# Reshaping a nanobody against a RusA-like endonuclease

A tryptophan, with its broad double ring, sits in a helical stretch of our target, the Holliday junction resolvase RusA-like endonuclease from an unclassified Bosea. The binder is a nanobody. Nothing here is tested at the bench: structures and binding outcomes alike are computed.

Target sequence (possibly a single domain): MKVVQLDLPLPVSANRIWRTTKTGRTYLNPEYKDWRKAALTSLWTQKPAGGFPYFSGAFDAQITVALKMRGDIDNRIKPLLDFLASAGIIENDKHAHGASITRSADVRAGMCRVHVYETKEAA

Starting nanobody: QVQLVESGGGLVQPRGSLRLSCAASGFTSSIYYISWYRQAPGKEREMVSTIYIKLDMTNYSDSVKGRFTISRDNAKNTVYLHMNSLKPEDTAVYYCNARTRDGNPWGQGTQVTVSS

Structure prediction before any mutation:
């Protein structure tokens, strides 16, 4: 069974991924771009010898954040799944069978833990 | 399918420079990232540098950081490895590898030899 466990910096909230100019054009928030760089560095240092598995089908994601993380926890799911897709871990976040996010004392402030595993499907 | 062809290898003097090319063809929109690897005789293949297409980011191994630069030309579907300040220790067959939706194809390799 395919599984990935990652410790990543906590992403910016989903409502802060994009910004809009006065003329109505959208662009990526610089803080989100900076977060992606930090997340990629963390991913690189955690790469197993055989590389990360690729999730082309249904998957479940379990995300854990710090107990005292400020703001709504659900807003952190989207940026994490988008990052995993862009990094070639998952094909697309639309294949998520489920995604959960929980606060825990085991996670330090500013960090999150992400477990991705293959969802059992009819053979 | 994605196919990769390396080119640009050759014989070069120490402290010299060389540019390798990794030309991608086929379903190139499926490529998430391209990595350069190298393998010297009797050694294990080691990662040198990666360019993440979707994230527009790059990473380097410690042994080449500051000397090598990876870049791409979107119009030509080609990734370059610019190698500067070359050392005899850089002598190896250099391979490119892609992580794609359909698999992880390798190129055939290109020989780089650094000798005085």
């Amino acid at each position: 069974m395919k599984v990935v466990q990652l410790d990543l910096p906590l992403p910016v909230s989903a409502n802060r991924i994009w910004r809009t100019t006065k003329t109505g054009r959208t662009y990526l928030n610089p803080e989100y771009k900076d977060w992606r760089k930090a997340a990629l560095t963390s991913l690189w240092t955690q790469k197993p010898a055989g590389g990360f598995p690729y999730f082309s089908g249904a998957f479940d994601a379990q995300i854990t954040v710090a107990l005292k993380m400020r703001g709504d926890i659900d807003n952190r799911i989207k940026p994490l799944l988008d990052f995993l897709a862009s990094a070639g871990i998952i094909e697309n976040d639309k294949h998520a069978h489920g995604a959960s996010i929980t606060r825990s004392a085991d996670v330090r402030a500013g960090m999150c833990r992400v477990h991705v595993y293959e969802t059992k499907e009819a053979a | 399918q994605v196919q990769l062809v390396e080119s640009g290898g050759g014989l070069v003097q120490p402290r010299g420079s060389l540019r390798l090319s990794c030309a991608a063809s086929g379903f190139t929109s499926s490529i998430y990232y391209i990595s350069w690897y190298r393998q010297a005789p009797g050694k294990e293949r080691e990662m040198v540098s990666t360019i993440y297409i979707k994230l527009d980011m790059t990473n380097y191994s410690d042994s080449v950081k500051g000397r090598f630069t990876i870049s791409r030309d979107n119009a030509k579907n080609t990734v370059y490895l610019h190698m500067n300040s070359l050392k005899p220790e850089d002598t190896a067959v250099y391979y490119c590898n892609a992580r794609t939706r359909d698999g992880n194809p390798w190129g055939q390799g290109t020989q780089v030899t650094v000798s005085s």

Numbering is sequential along each chain, without an antibody scheme. Each candidate makes substitutions in the working design, the best binder so far.

## 1. Y32D+L55R

Weaker or stronger: the binder with Y32D+L55R? Weaker, by prediction. The substitutions put charges in place of a CDR1 ring and a CDR2 leucine. Neither this candidate nor the starting design docks convincingly, so contacts cannot explain the drop.

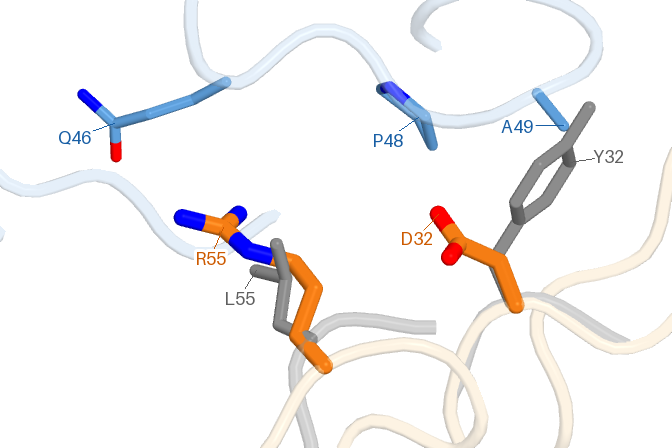
Y32D+L55R near target Q46, P48 and A49, with the old binder overlaid on the new pose (old side chains gray, new orange, target residues blue). In every panel, a dashed line is a polar contact in that particular model; the text goes by what most predictions agree on, which may be fewer bonds.

## 2. T50K+L55P

Say we engineer T50K+L55P into the binder: gain, loss, or no real change? A predicted loss. CDR2 takes on a positive charge and a backbone-restricting proline, but there is no reliable pose to interpret.

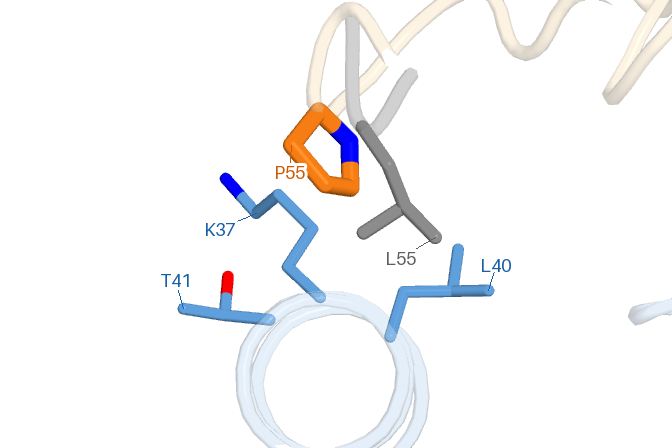
L55P near target K37, L40 and T41, with the old binder overlaid on the new pose.

## 3. L55F+R99I

Is the L55F+R99I variant a stronger or weaker binder than the working design? Weaker, the model says. CDR2 gains a ring and CDR3 loses a charge, yet the binder's placement remains uncertain and the cause unclear.

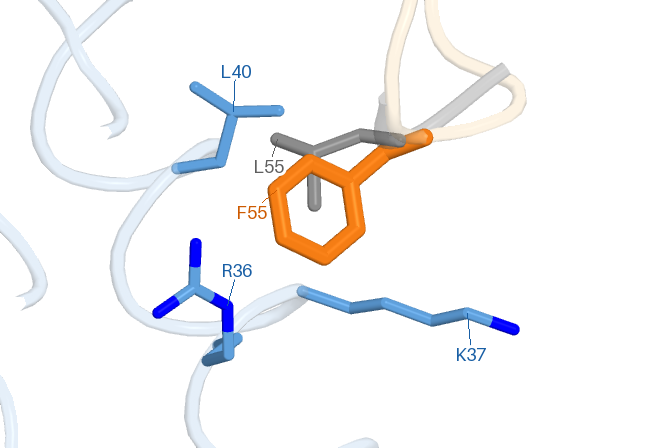
L55F near target R36, K37 and L40, with the old binder overlaid on the new pose.

## 4. Y52R

Weaker or stronger with Y52R? It is predicted to be weaker. Replacing this CDR2 aromatic with a flexible, charged chain yields no dependable contacts, so the starting design stays.

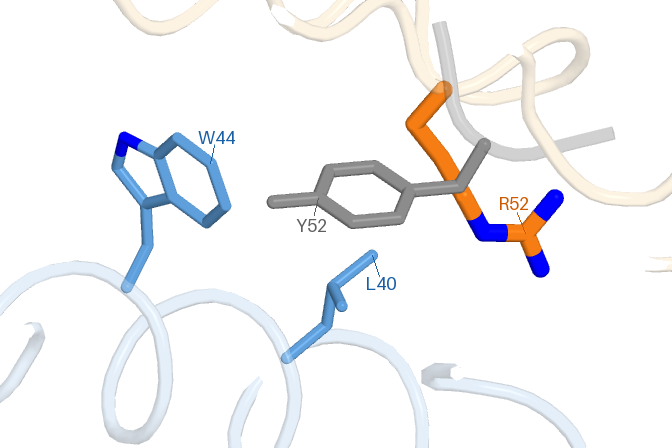
Y52R beside target L40 and W44.

## 5. N59R+N104S

Suppose we introduce N59R+N104S: does binding gain or lose? A large predicted gain, and this becomes the working design. A credible pose appears. Binder R59, in CDR2, lies against target L40 and W44 and hydrogen-bonds to T41 and the K37 backbone.

Arginine's long stem and polar tip plausibly suit this partly greasy helix better than short asparagine. Binder S104, in CDR3, makes no lasting contact, though the pairing prevents assigning credit.

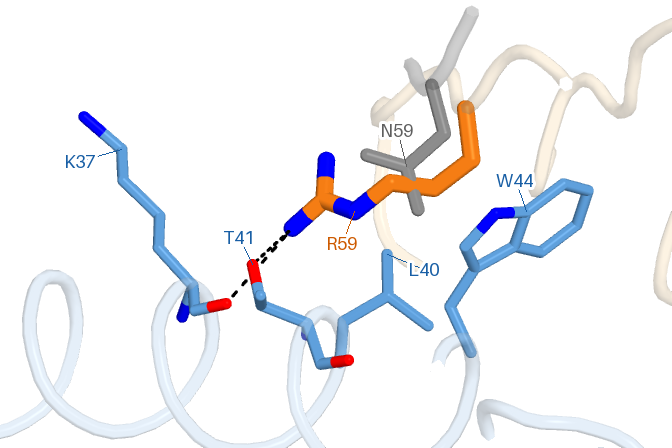
N59R beside target K37, L40, T41 and W44.

## 6. Y32M+K54R

Does Y32M+K54R bind more strongly or more weakly than the working design? More strongly in the model, and both substitutions are kept. Binder M32 retains the tyrosine's packing against target Y54 and G88 but gives up hydrogen bonds to Y54 and the E91 backbone. Binder R54 rests on target S86 as lysine did, and binder Y33 now meets target G88.

Flexible methionine may let CDR1 settle better, but either substitution could be responsible.

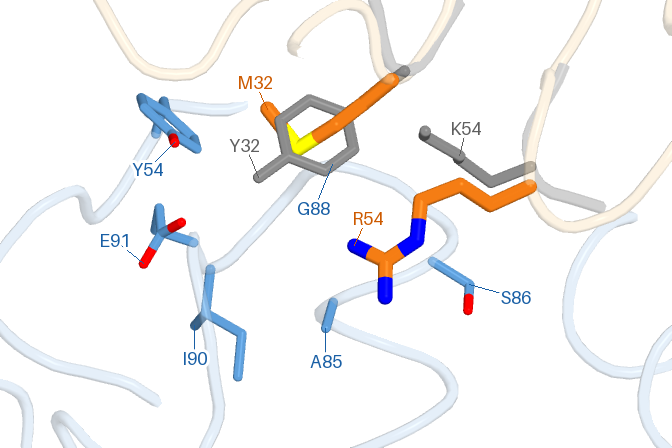
Y32M+K54R among target Y54, S86, G88 and E91.

## 7. Y33R+L55T

Weaker or stronger: the binder with Y33R+L55T? Far weaker, as computed, with no trustworthy pose. Binder Y33 had covered target A87 and G88, and binder L55 had nestled against target L40, S86 and A87. More polar replacements probably suit this uncharged patch poorly.

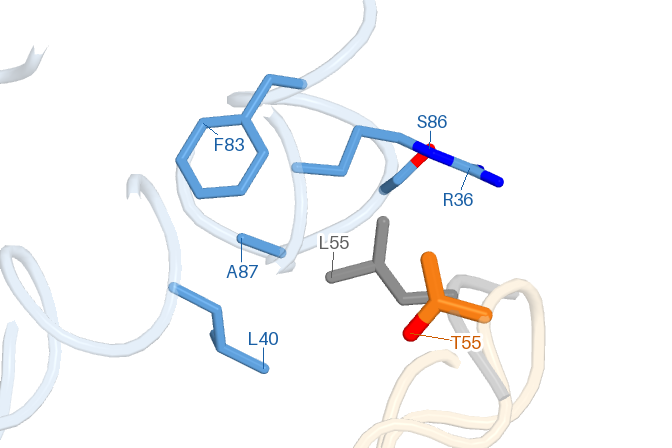
L55T overlaid on the earlier pose, near target L40, S86 and A87.

## 8. L55A+T100S

Say we make L55A+T100S: gain, loss, or little change? A large predicted loss, and the docking becomes unreliable. Alanine lacks the reach of binder L55 toward target L40, S86 and A87. Binder T100, in CDR3, only grazed target Y54, making the leucine the likelier, but unproven, cause.

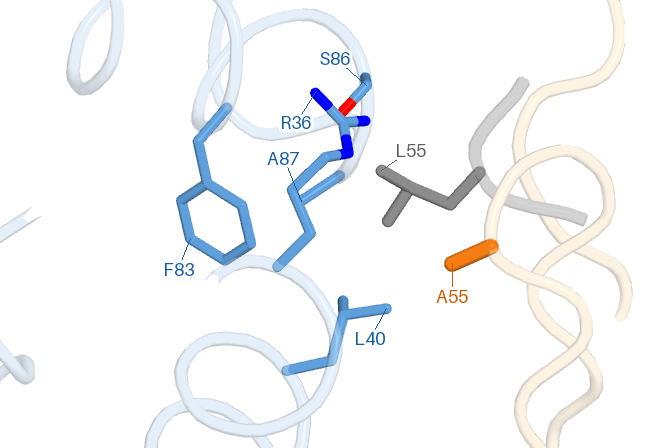
L55A beside target L40, S86 and A87.

## 9. R59N+R99M

Is R59N+R99M stronger or weaker than the working design? Much weaker by prediction, with no settled pose. Binder R59 had gripped the target helix from K37 to W44, while binder R99 leaned on target Y54 and hydrogen-bonded to the backbone of F52 and G88. Asparagine is shorter and methionine cannot donate those bonds, so both may hurt.

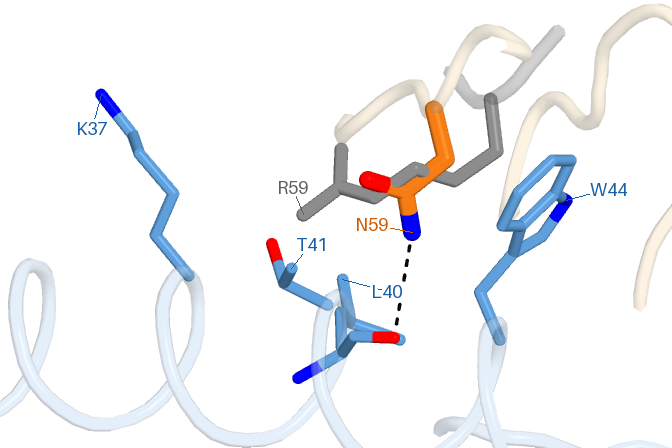
R59N beside target K37, L40, T41 and W44.

## 10. R101S

Weaker or stronger with R101S? Far stronger in the prediction, making it the working design. Binder R101, in CDR3, had packed against target E91 and formed a salt bridge with it; serine merely brushes E91 and Y54.

Elsewhere, binder M32 shifts from target G88 to E91, and binder L55 leaves target A87. The framework gains contacts: binder Y37 meets target G50, and binder M47 forms a backbone-to-backbone hydrogen bond with target A49. Removing bulk may permit a better overall seating that outweighs the salt bridge.

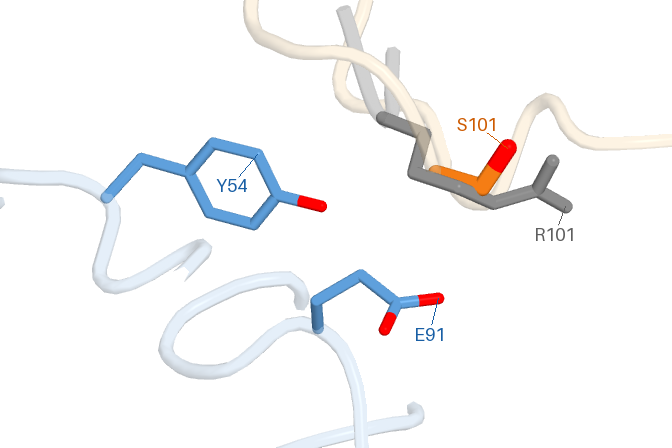
R101S beside target Y54 and E91.

## 11. R99L

Suppose the binder carries R99L: gain or loss? A large predicted loss, leaving the pose uncertain. Binder R99 had packed against target Y54 and G88 and hydrogen-bonded to the backbone of F52 and G88. Leucine, like isoleucine and methionine earlier, has no side-chain donors, which likely matters here. This time the substitution acts alone.

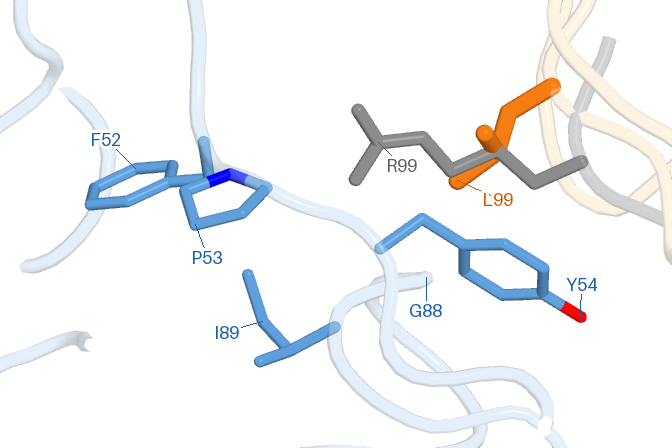
R99L beside target F52, Y54 and G88.

## 12. Y52I+S104L

Is the Y52I+S104L variant stronger or weaker than the working design? Far weaker, the model suggests, with no clear docking. Binder Y52 had packed against target L40, W44 and A87 and hydrogen-bonded to W44; isoleucine offers neither ring nor hydroxyl. Binder S104 by now rests on target Y54, where leucine might also crowd.

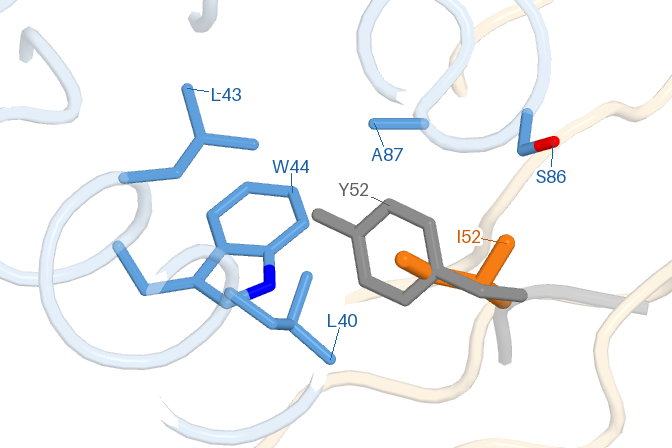
Y52I beside target L40, W44 and A87.

## 13. T50F+Y52S

Weaker or stronger: the binder with T50F+Y52S? Much weaker as modelled, without a reliable pose. Serine probably cannot fill binder Y52's place against target L40, W44 and A87. A new ring at binder position 50, where threonine just skimmed target W44, brings no rescue and may itself clash.

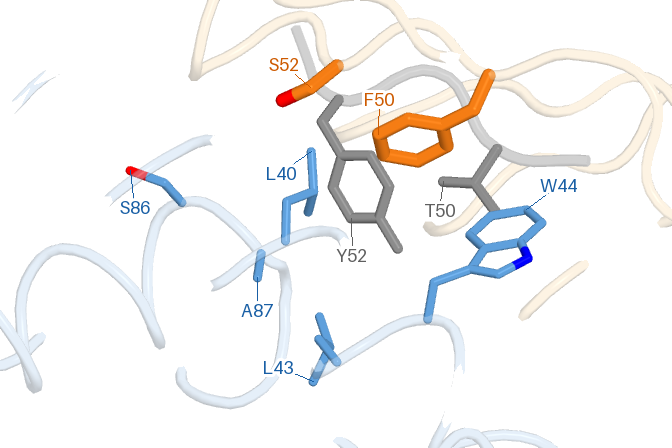
T50F+Y52S near target L40, W44 and A87.

## 14. Y33F+L55A

Say we engineer in Y33F+L55A: gain, loss, or no real change? A large predicted loss, and the pose becomes doubtful. Phenylalanine preserves the ring that binder Y33 laid on target A87 and G88, whereas alanine removes most of binder L55, which met target R36, L40 and S86. Suspicion again falls on the shortened leucine, though the missing hydroxyl could matter.

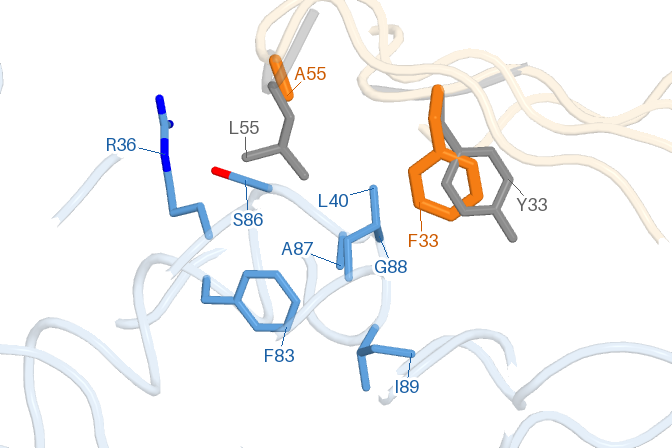
Y33F+L55A overlaid on the earlier pose, near target R36, L40, S86, A87 and G88.

## 15. R54H

Is R54H stronger or weaker than the working design? Neither: it is predicted to be about on par, so arginine stays. Binder R54 rested on target S86, while histidine only lightly touches S86 and R36. That contact seems to contribute little.

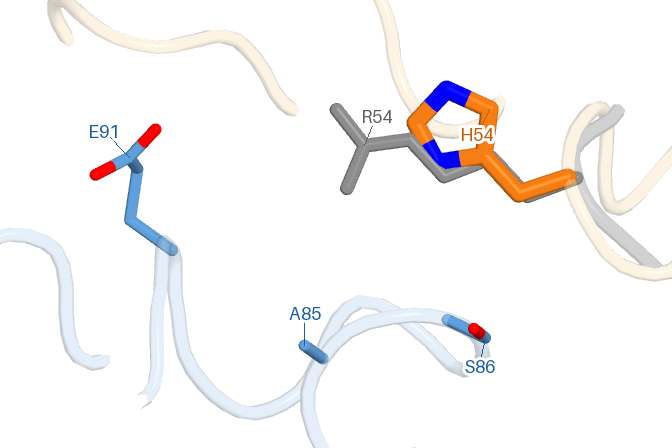
R54H near target A85, S86 and E91.

## 16. M32Y+R59N

Weaker or stronger with M32Y+R59N? Far weaker by prediction, with no convincing pose. These reversions replace binder M32, which lay against target Y54 and E91, and binder R59, which bonded to target K37 and T41. Tyrosine was compatible with docking earlier, so losing arginine is the likelier cause.

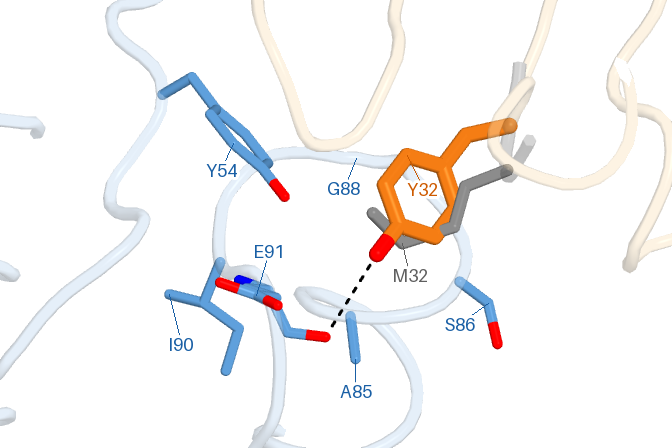
M32Y among target Y54, G88 and E91.

## 17. R59N+D102S

Suppose we introduce R59N+D102S: gain or loss? A large predicted loss, and no dependable pose. Binder D102, in CDR3, had no persistent target contact, whereas binder R59 both packed and hydrogen-bonded along the target's W44 helix. Every candidate reverting R59 loses its pose, strongly implicating it, although none changes it alone.

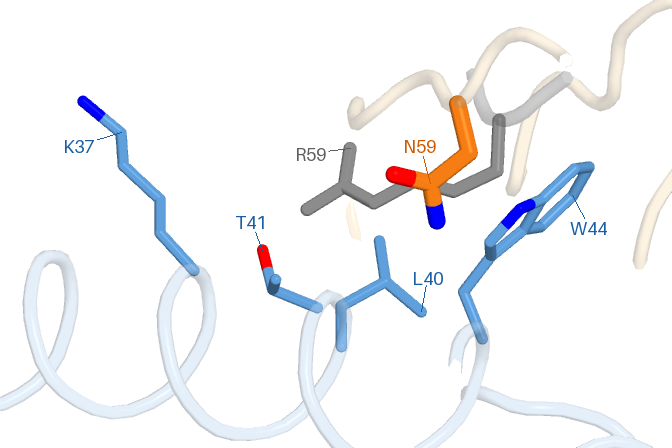
R59N beside target K37, L40, T41 and W44.

## What does this target want from a binder?

The best design is candidate 10, carrying Y32M+K54R+N59R+R101S+N104S. It has a confidently modelled interface and is predicted to bind far better than the start.

Final sequence: QVQLVESGGGLVQPRGSLRLSCAASGFTSSIMYISWYRQAPGKEREMVSTIYIRLDMTRYSDSVKGRFTISRDNAKNTVYLHMNSLKPEDTAVYYCNARTSDGSPWGQGTQVTVSS

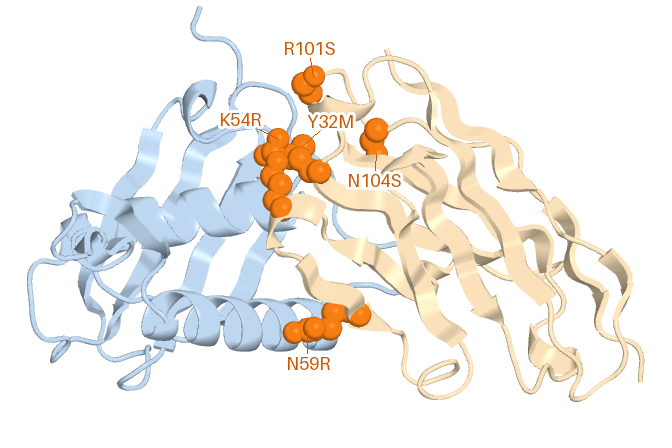
The final complex, with the target pale blue, the binder pale orange and side chains changed from the start as orange spheres.

Along the target helix bearing L40 and W44, the predictions favor a long hydrogen-bond donor at binder R59, an aromatic at Y52 and a sizeable hydrophobic chain at L55, with M57 packing alongside. This evidence comes mostly from paired substitutions.

At the target loops around Y54 and G88, they favor binder R99 bonding to the backbone, supported by a ring at Y33, flexible M32, the T100 backbone and small S104. Binder framework residues Y37 and M47 extend the interface to target G50 and A49. Binder position 101 does better with small serine, while position 54 accepts arginine or histidine.

The predictions argue against making binder position 99 purely hydrophobic, shrinking 52, 55 or 59, or keeping a bulky arginine at 101 just for its salt bridge.